# Changes to a nanobody against Veg protein

The target is the Veg protein of Bacillota: MTIEKIKNNIDSKKGNNVKVIYNGSRNKKEEYEGIIKEVYNYIFIIKTDGNEVKSFSYRDVLTNTIELFFDKV

The starting nanobody, numbered sequentially along its chain: QVQLQESGGGLVQAGGSLRLSCAASGRTSSIKAMGWFRQAPGKEREFVATIRLSSGNSYYTDSVKGRFTISRDNAKNTVYLQMNSLKPDDTAVYYCAADNDPIVDTYRGDGWDYWGQGTQVTVSS

Folding the sequences together gives this model.
């Protein structure tokens, strides 16, 4: 199942730096960097470099609501 | 299930330009991202650029930002790498890669599902 693969991939990168692109409606996108802070059954938590805490579902990744780019450690 | 064919490599003088193409064939409807890696002799393969096919969002390694542009033509199942202001350090075999998974590991080649055979780019001084 693709959702389970997404969760397992994110879980394996807990604590790693990540670039996040949030795809808003019609040319509105937000970019930020942070780390994977917590991984739960249906959601995961990113703590941004600005010390904000954001939560996303694994379905948000599946649907491209957010896009995650992991770089070298 | 997916085959990738690169083209457009060659010999070019420093400061010049080349455009690489990568055509995907086979079961292409599952592909979420395509991208380029490169490998110079004696060095590890390194990430260059990627594009998400659905959104068009792209990501570049720092050494090529402002000089290289990745683009897509979804109707042709093809991505392009426009390489401008080429430097001798850009000399490498350039590999196209494709990924079915919605998470992009920009640094790890072993996370990408499909690979082309590579095309040589040589930049002379």
């Amino acid at each position: 199942m693709t959702i389970e693969k997404i969760k397992n991939n994110i879980d394996s990168k807990k604590g790693n730096n990540v670039k996040v692109i949030y795809n808003g409606s019609r040319n509105k996108k937000e970019e930020y960097e942070g780390i994977i802070k917590e991984v739960y059954n249906y959601i995961f938590i990113i703590k941004t470099d600005g010390n904000e805490v954001k939560s996303f579902s694994y379905r948000d990744v599946l649907t491209n609501t957010i896009e995650l780019f992991f770089d070298k450690v | 299930q997916v085959q990738l064919q690169e083209s457009g490599g060659g010999l070019v003088q420093a400061g010049g330009s080349l455009r690489l193409s990568c055509a995907a064939s086979g079961r292409t409807s599952s592909i979420k991202a395509m991208g380029w890696f490169r490998q110079a002799p004696g060095k590890e393969r390194e990430f260059v650029a990627t594009i998400r096919l659905s959104s068009g969002n792209s990501y570049y390694t720092d050494s090529v930002k402002g000089r290289f542009t990745i683009s897509r033509d979804n109707a042709k199942n093809t991505v392009y790498l426009q390489m401008n202001s080429l430097k001798p350090d850009d000399t490498a075999v350039y590999y196209c890669a494709a990924d079915n998974d919605p998470i992009v590991d920009t640094y790890r080649g072993d996370g990408w599902d499909y690979w082309g055979q590579g095309t040589q780019v040589t930049v002379s001084s």

Every structure and effect reported here comes from a model's assessment of the interface, not from measurement.

## Trial 1: S54T and Y107T

S54T in CDR2 and Y107T in CDR3 weakened predicted binding. S54 had hydrogen-bonded to target N64, and Y107 had rested against target F70, D71 and K72. The variant could not be placed reliably, leaving the cause open.

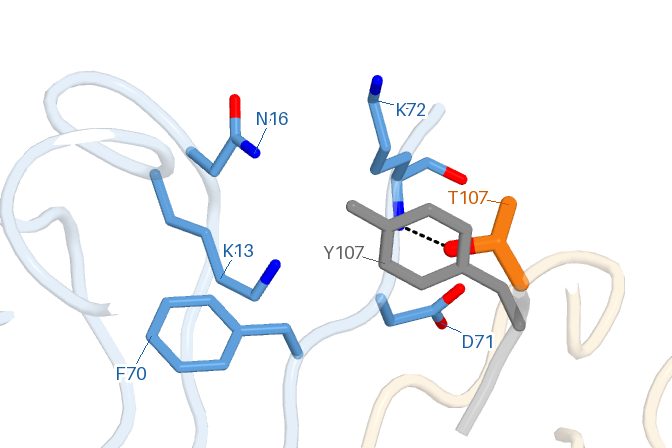
Y107T near target F70, D71 and K72, with the old side chain gray, the new one orange and target residues blue. Here and below, any dashes link polar atoms that lie close in one sampled model; some don't hold up in repeat predictions, and the text doesn't count them.

## Trial 2: P102N

P102N in CDR3 left predicted binding essentially unchanged and was not kept. The binder traded proline's contact with target I6 for contact with M1 and hydrogen bonds to the V61 and L62 backbone. Gains and losses may have balanced.

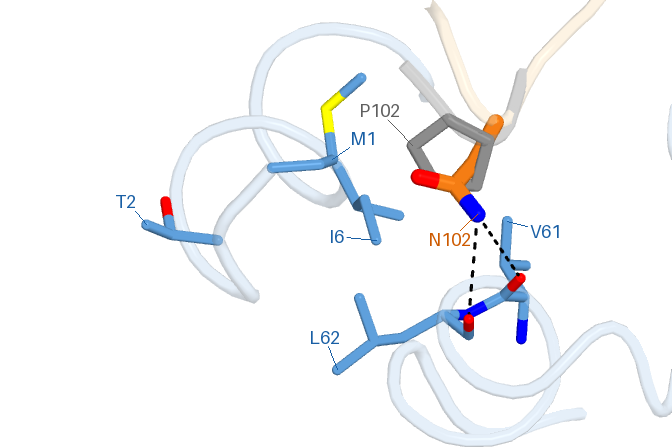
P102N with target M1, I6, V61 and L62.

## Trial 3: R52M and S54A

R52M and S54A, both in CDR2, were expected to enhance affinity and entered the working design. Methionine kept arginine's packing against target E67 and F69 without the E67 salt bridge, while alanine gave up the hydrogen bond to N64. Binder I103 also reached target L68. Neither lost polar contact appeared essential, though credit cannot be divided between the changes.

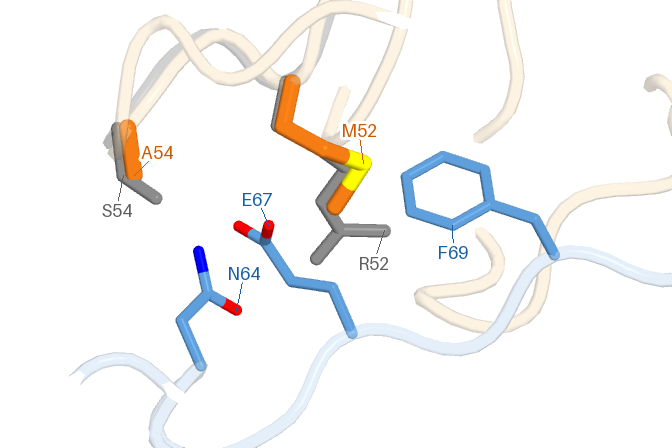
R52M and S54A with target N64, E67 and F69.

## Trial 4: V104M

With V104M in CDR3, the nanobody was less likely to bind, by the model. Methionine preserved the backbone hydrogen bonds to target L68 and F70 and the contact with F69, but binder T106 lost its own F69 contact. The longer side chain may have disturbed its neighbor.

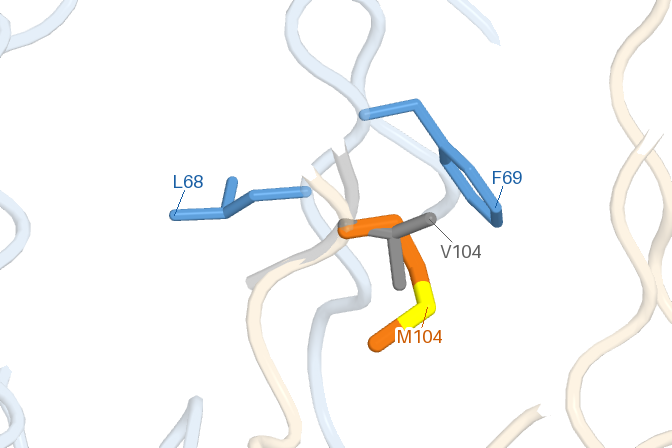
V104M with target L68 and F69.

## Trial 5: S55Y

S55Y in CDR2 made predicted binding much stronger and joined the working design. Serine's hydrogen bond to target E67 gave way to a ring lying against N23 and N64, and binder P102 gained contact with N64 and E67. The broad ring probably covered these amides better and helped seat CDR3.

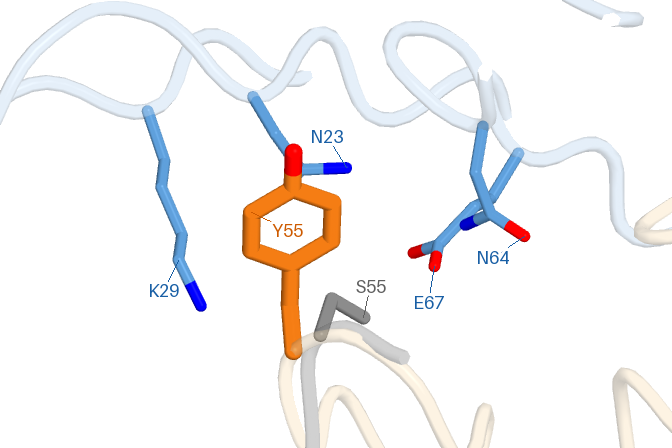
S55Y with target N23, K29, N64 and E67.

## Trial 6: Y55S and T106S

The reversion Y55S, with T106S in CDR3, was expected to reduce affinity sharply. Serine 55 regained target E67 but left N23 and N64. Serine 106, lacking threonine's methyl, lost target F69 despite adding a hydrogen bond to D71. Binder P102 also lost its grip on target N64, E67 and L68. The added hydrogen bonds apparently could not replace the packing.

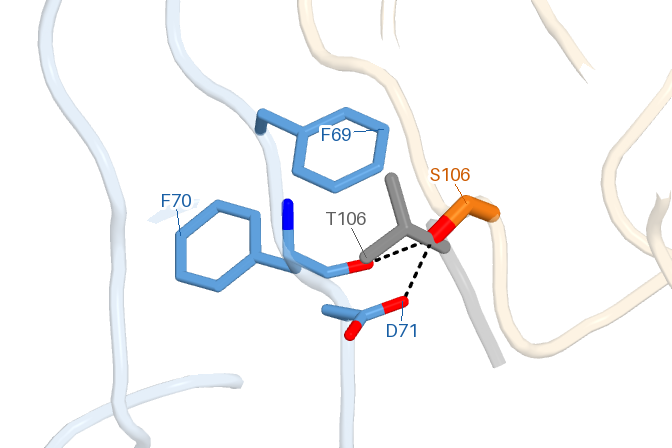
T106S with target F69, F70 and D71.

## Trial 7: Y55F and T106L

Predicted binding was much weaker with Y55F and T106L. Phenylalanine still covered target N23 and N64, and leucine still met F69, but threonine's side-chain hydrogen bond to the F70 backbone disappeared. Binder P102 again lost target N64, E67 and L68. Either missing hydroxyl could have mattered.

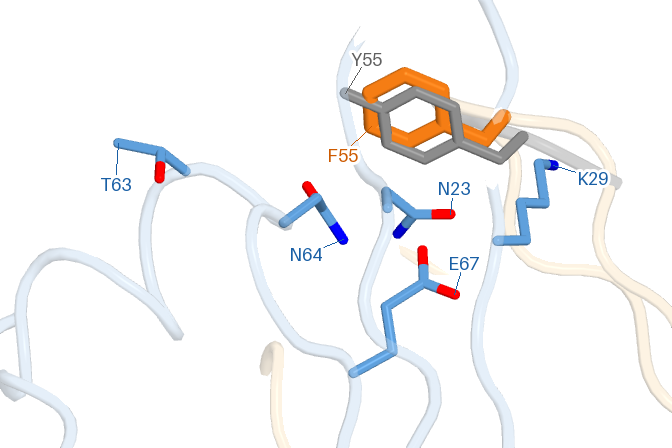
Y55F with target N23, K29, N64 and E67.

## Trial 8: G111Y

G111Y in CDR3 left the design far less likely to bind, by the model. Neither residue made lasting contact with the target, yet binder P102 lost target N64 and E67. The loop may have relied on glycine's small size or backbone freedom.

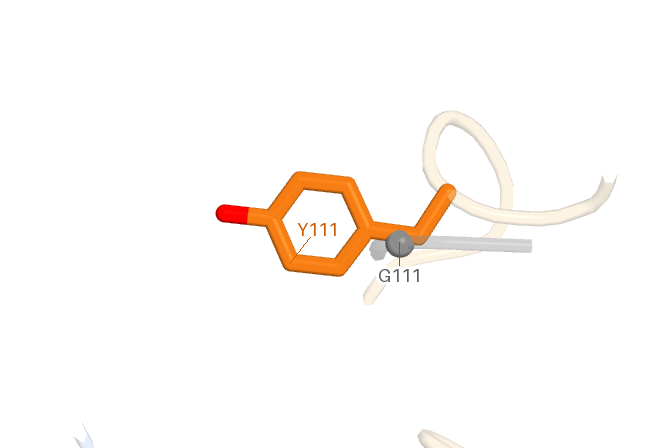
G111Y, with no target residue close enough to be drawn.

## Trial 9: Y55S and P102N

Combining Y55S with P102N greatly weakened predicted binding. The ring's contacts with target N23 and N64 vanished. Asparagine 102 hydrogen-bonded to target N64 and the V61 backbone but lost proline's packing against M1, V61 and E67. Both positions had exchanged packing for polar contacts, so either could have contributed.

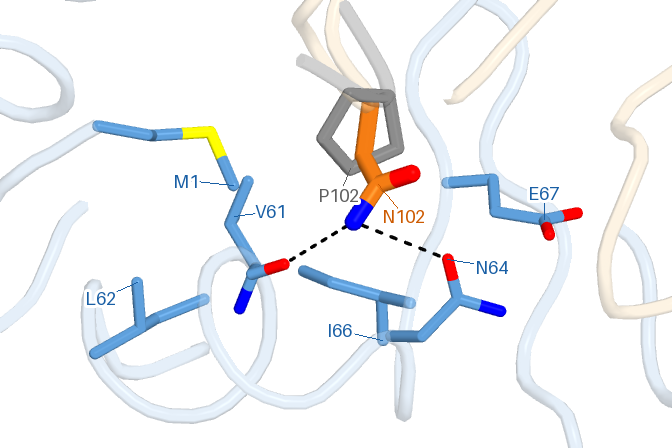
P102N with target M1, V61, N64 and E67.

## Trial 10: N57S and V104P

N57S in CDR2 and V104P were expected to leave affinity about the same, and were not adopted. Serine kept hydrogen bonds to target K29 and E67 but lost I21 and N23. Proline, which has no backbone NH, lost valine's pairing with target L68 and F70 and its F69 contact. Binder K32 gained hydrogen bonds to target L62 and N64, but the contacts do not fully explain this tolerance.

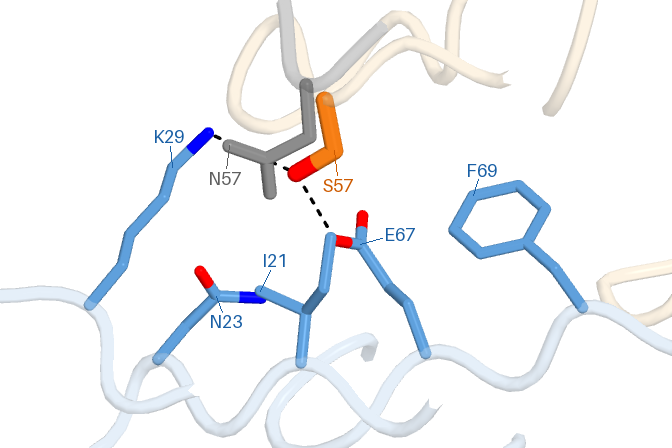
N57S with target I21, N23, K29 and E67.

## Trial 11: Y55L and I103K

With Y55L and I103K in CDR3, the model rated binding far less likely. No dependable complex emerged. Binder I103 had nestled among target N9, I10, V61, L68 and F70, a mostly hydrophobic patch where a charge would probably be costly, although removing the ring at 55 may also have hurt.

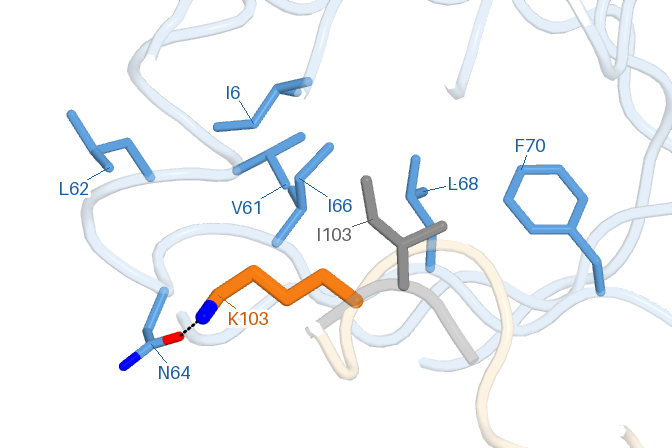
I103K with target I6, V61, L68 and F70.

## Trial 12: Y55S and V104K

Y55S with V104K was expected to reduce affinity greatly. Lysine retained valine's backbone bonds and its contact with target F69. However, the ring at 55 was gone, and binder P102 lost target N64, E67 and L68. The resemblance to trial 6 suggested that the reversion contributed.

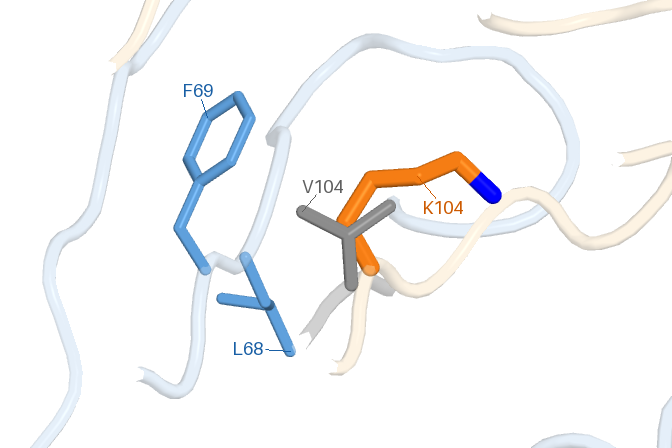
V104K with target L68 and F69.

## Trial 13: D101Y and P102T

D101Y and P102T, adjacent in CDR3, gave much weaker predicted binding. Tyrosine added target I6 to aspartate's M1 contact. Threonine hydrogen-bonded to the target backbone at V61 and I66 but lost proline's packing against M1 and V61. Losing proline's rigidity may have mattered, though neither change was tested alone.

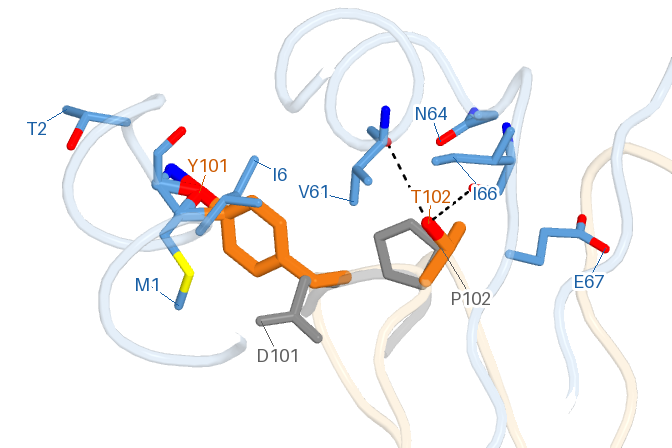
D101Y and P102T with target M1, I6, V61 and I66.

## Trial 14: A54R and D101K

A54R and D101K made binding more likely, by the model, and both entered the working design. Arginine kept alanine's contact with target N64 and reached the T63 backbone with a hydrogen bond. Lysine touched target M1, as aspartate had. Both changes added positive charge, but no new salt bridge appeared, and their contributions remained unresolved.

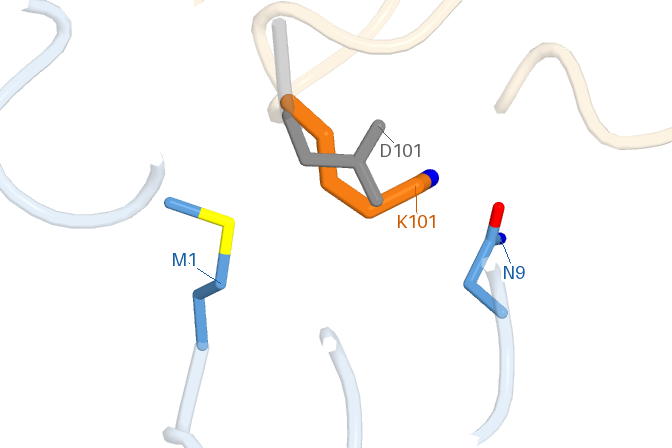
D101K with target M1 and N9.

## Trial 15: P102N and G111Y

Together, P102N and G111Y were expected to reduce affinity severely. Asparagine bonded to the target backbone at V61 and L62 but lost M1, N64, E67 and the backbone pairing with L68. Tyrosine 111 only grazed target K13, and binder T106 lost F69, suggesting a poorly seated CDR3.

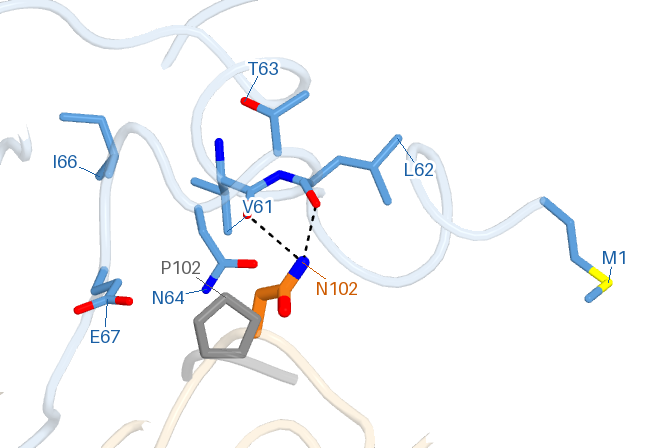
P102N with target M1, V61, L62, N64 and E67.

## Trial 16: T50A and G111Y

Predicted binding was weaker with T50A in CDR2 and G111Y. Alanine lost threonine's contact with target F69, as did binder M52. Tyrosine now touched target N9 and hydrogen-bonded to S12, and binder K101 gained nearby contacts, but these apparently did not compensate.

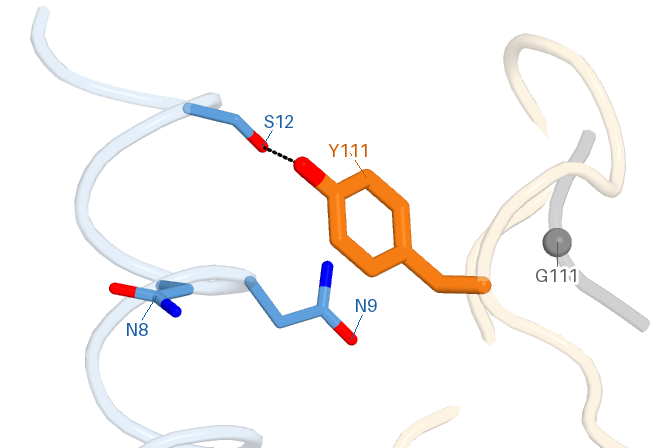
G111Y with target N8, N9 and S12.

## Trial 17: G111Y

G111Y alone, on the updated working design, was expected to reduce affinity. Tyrosine stayed clear of the target, and binder D105 gained a salt bridge to target K13. The contacts do not explain the decline, which again suggested an effect on the loop itself.

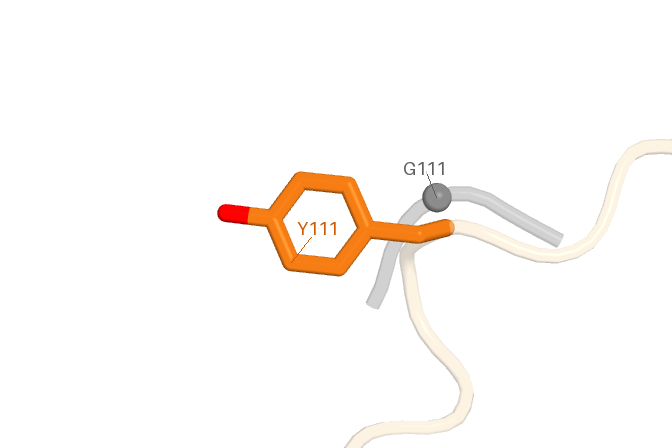
G111Y, with no target residue within drawing range.

## Trial 18: S58T and P102N

S58T in CDR2 with P102N made binding less likely, by the model. Position 58 stayed off the target. Asparagine 102 added hydrogen bonds to target V61 and N64 but lost packing against M1 and V61, while binder R54 lost its bond to target T63. These losses pointed toward position 102.

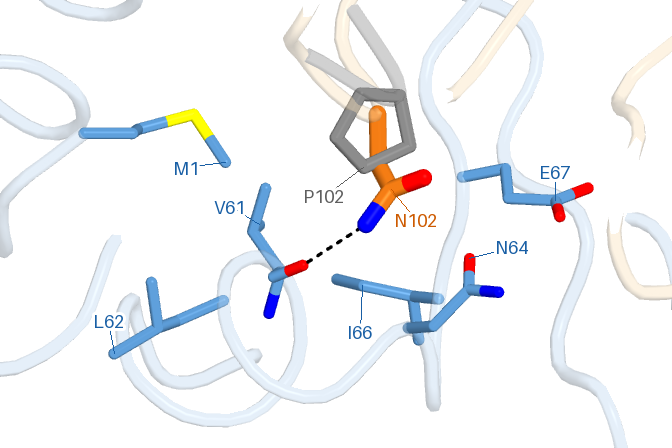
P102N with target M1, V61, N64 and E67.

## Trial 19: P102N

P102N alone left predicted binding much weaker. Asparagine kept the backbone bond to target L68 and hydrogen-bonded to V61 and N64, but lost packing against M1, V61 and E67. Binder R54 again lost target T63. The same change had been neutral in trial 2, so proline probably became valuable once it was seated more extensively.

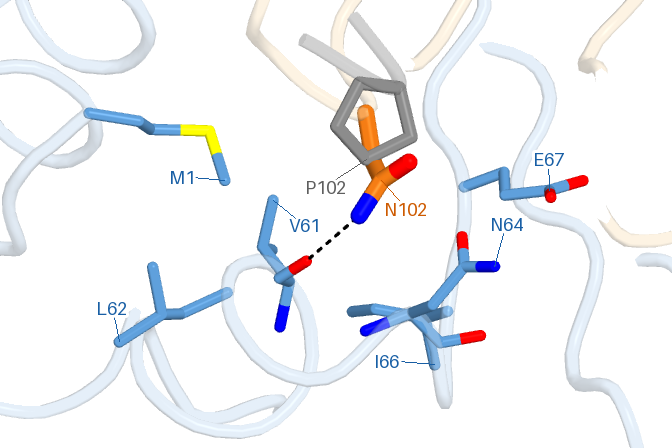
P102N beside target M1, V61, N64 and E67.

## The final design

The best design came from trial 14 and differed from the start by R52M, S54R, S55Y and D101K. Its predicted binding was much stronger, and its interface was modelled with confidence.

Final sequence: QVQLQESGGGLVQAGGSLRLSCAASGRTSSIKAMGWFRQAPGKEREFVATIMLRYGNSYYTDSVKGRFTISRDNAKNTVYLQMNSLKPDDTAVYYCAADNKPIVDTYRGDGWDYWGQGTQVTVSS

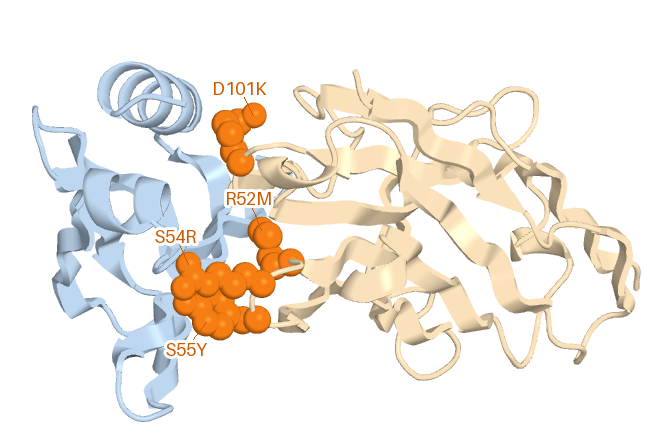
The final complex, with the target pale blue, the binder pale orange and side chains that differ from the start as orange spheres.

## What the predictions favor for this target

The predictions favored a CDR3 paired with the target strand at L68 and F70, with CDR2 covering the neighboring side chains. The best design placed rigid P102 against target M1, V61, N64 and E67, hydrophobic I103 against V61, L68 and F70, and T106 where its hydroxyl could reach the F70 backbone. Target F69 was surrounded by binder T50, M52, Y59, V104 and T106, and target E67 needed no salt bridge from position 52.

The clearest single gain came from tyrosine at binder 55, beside target N23. Long, basic side chains at 54 and 101, near target T63 and M1, were favored as a pair.

The predictions argued against replacing P102 with asparagine once it was well seated, lengthening V104 to methionine, or putting tyrosine in place of G111. Giving up Y55, changing T106 and charging position 103 also looked unfavorable, though only in combinations. Extra hydrogen bonds seldom made up for lost packing.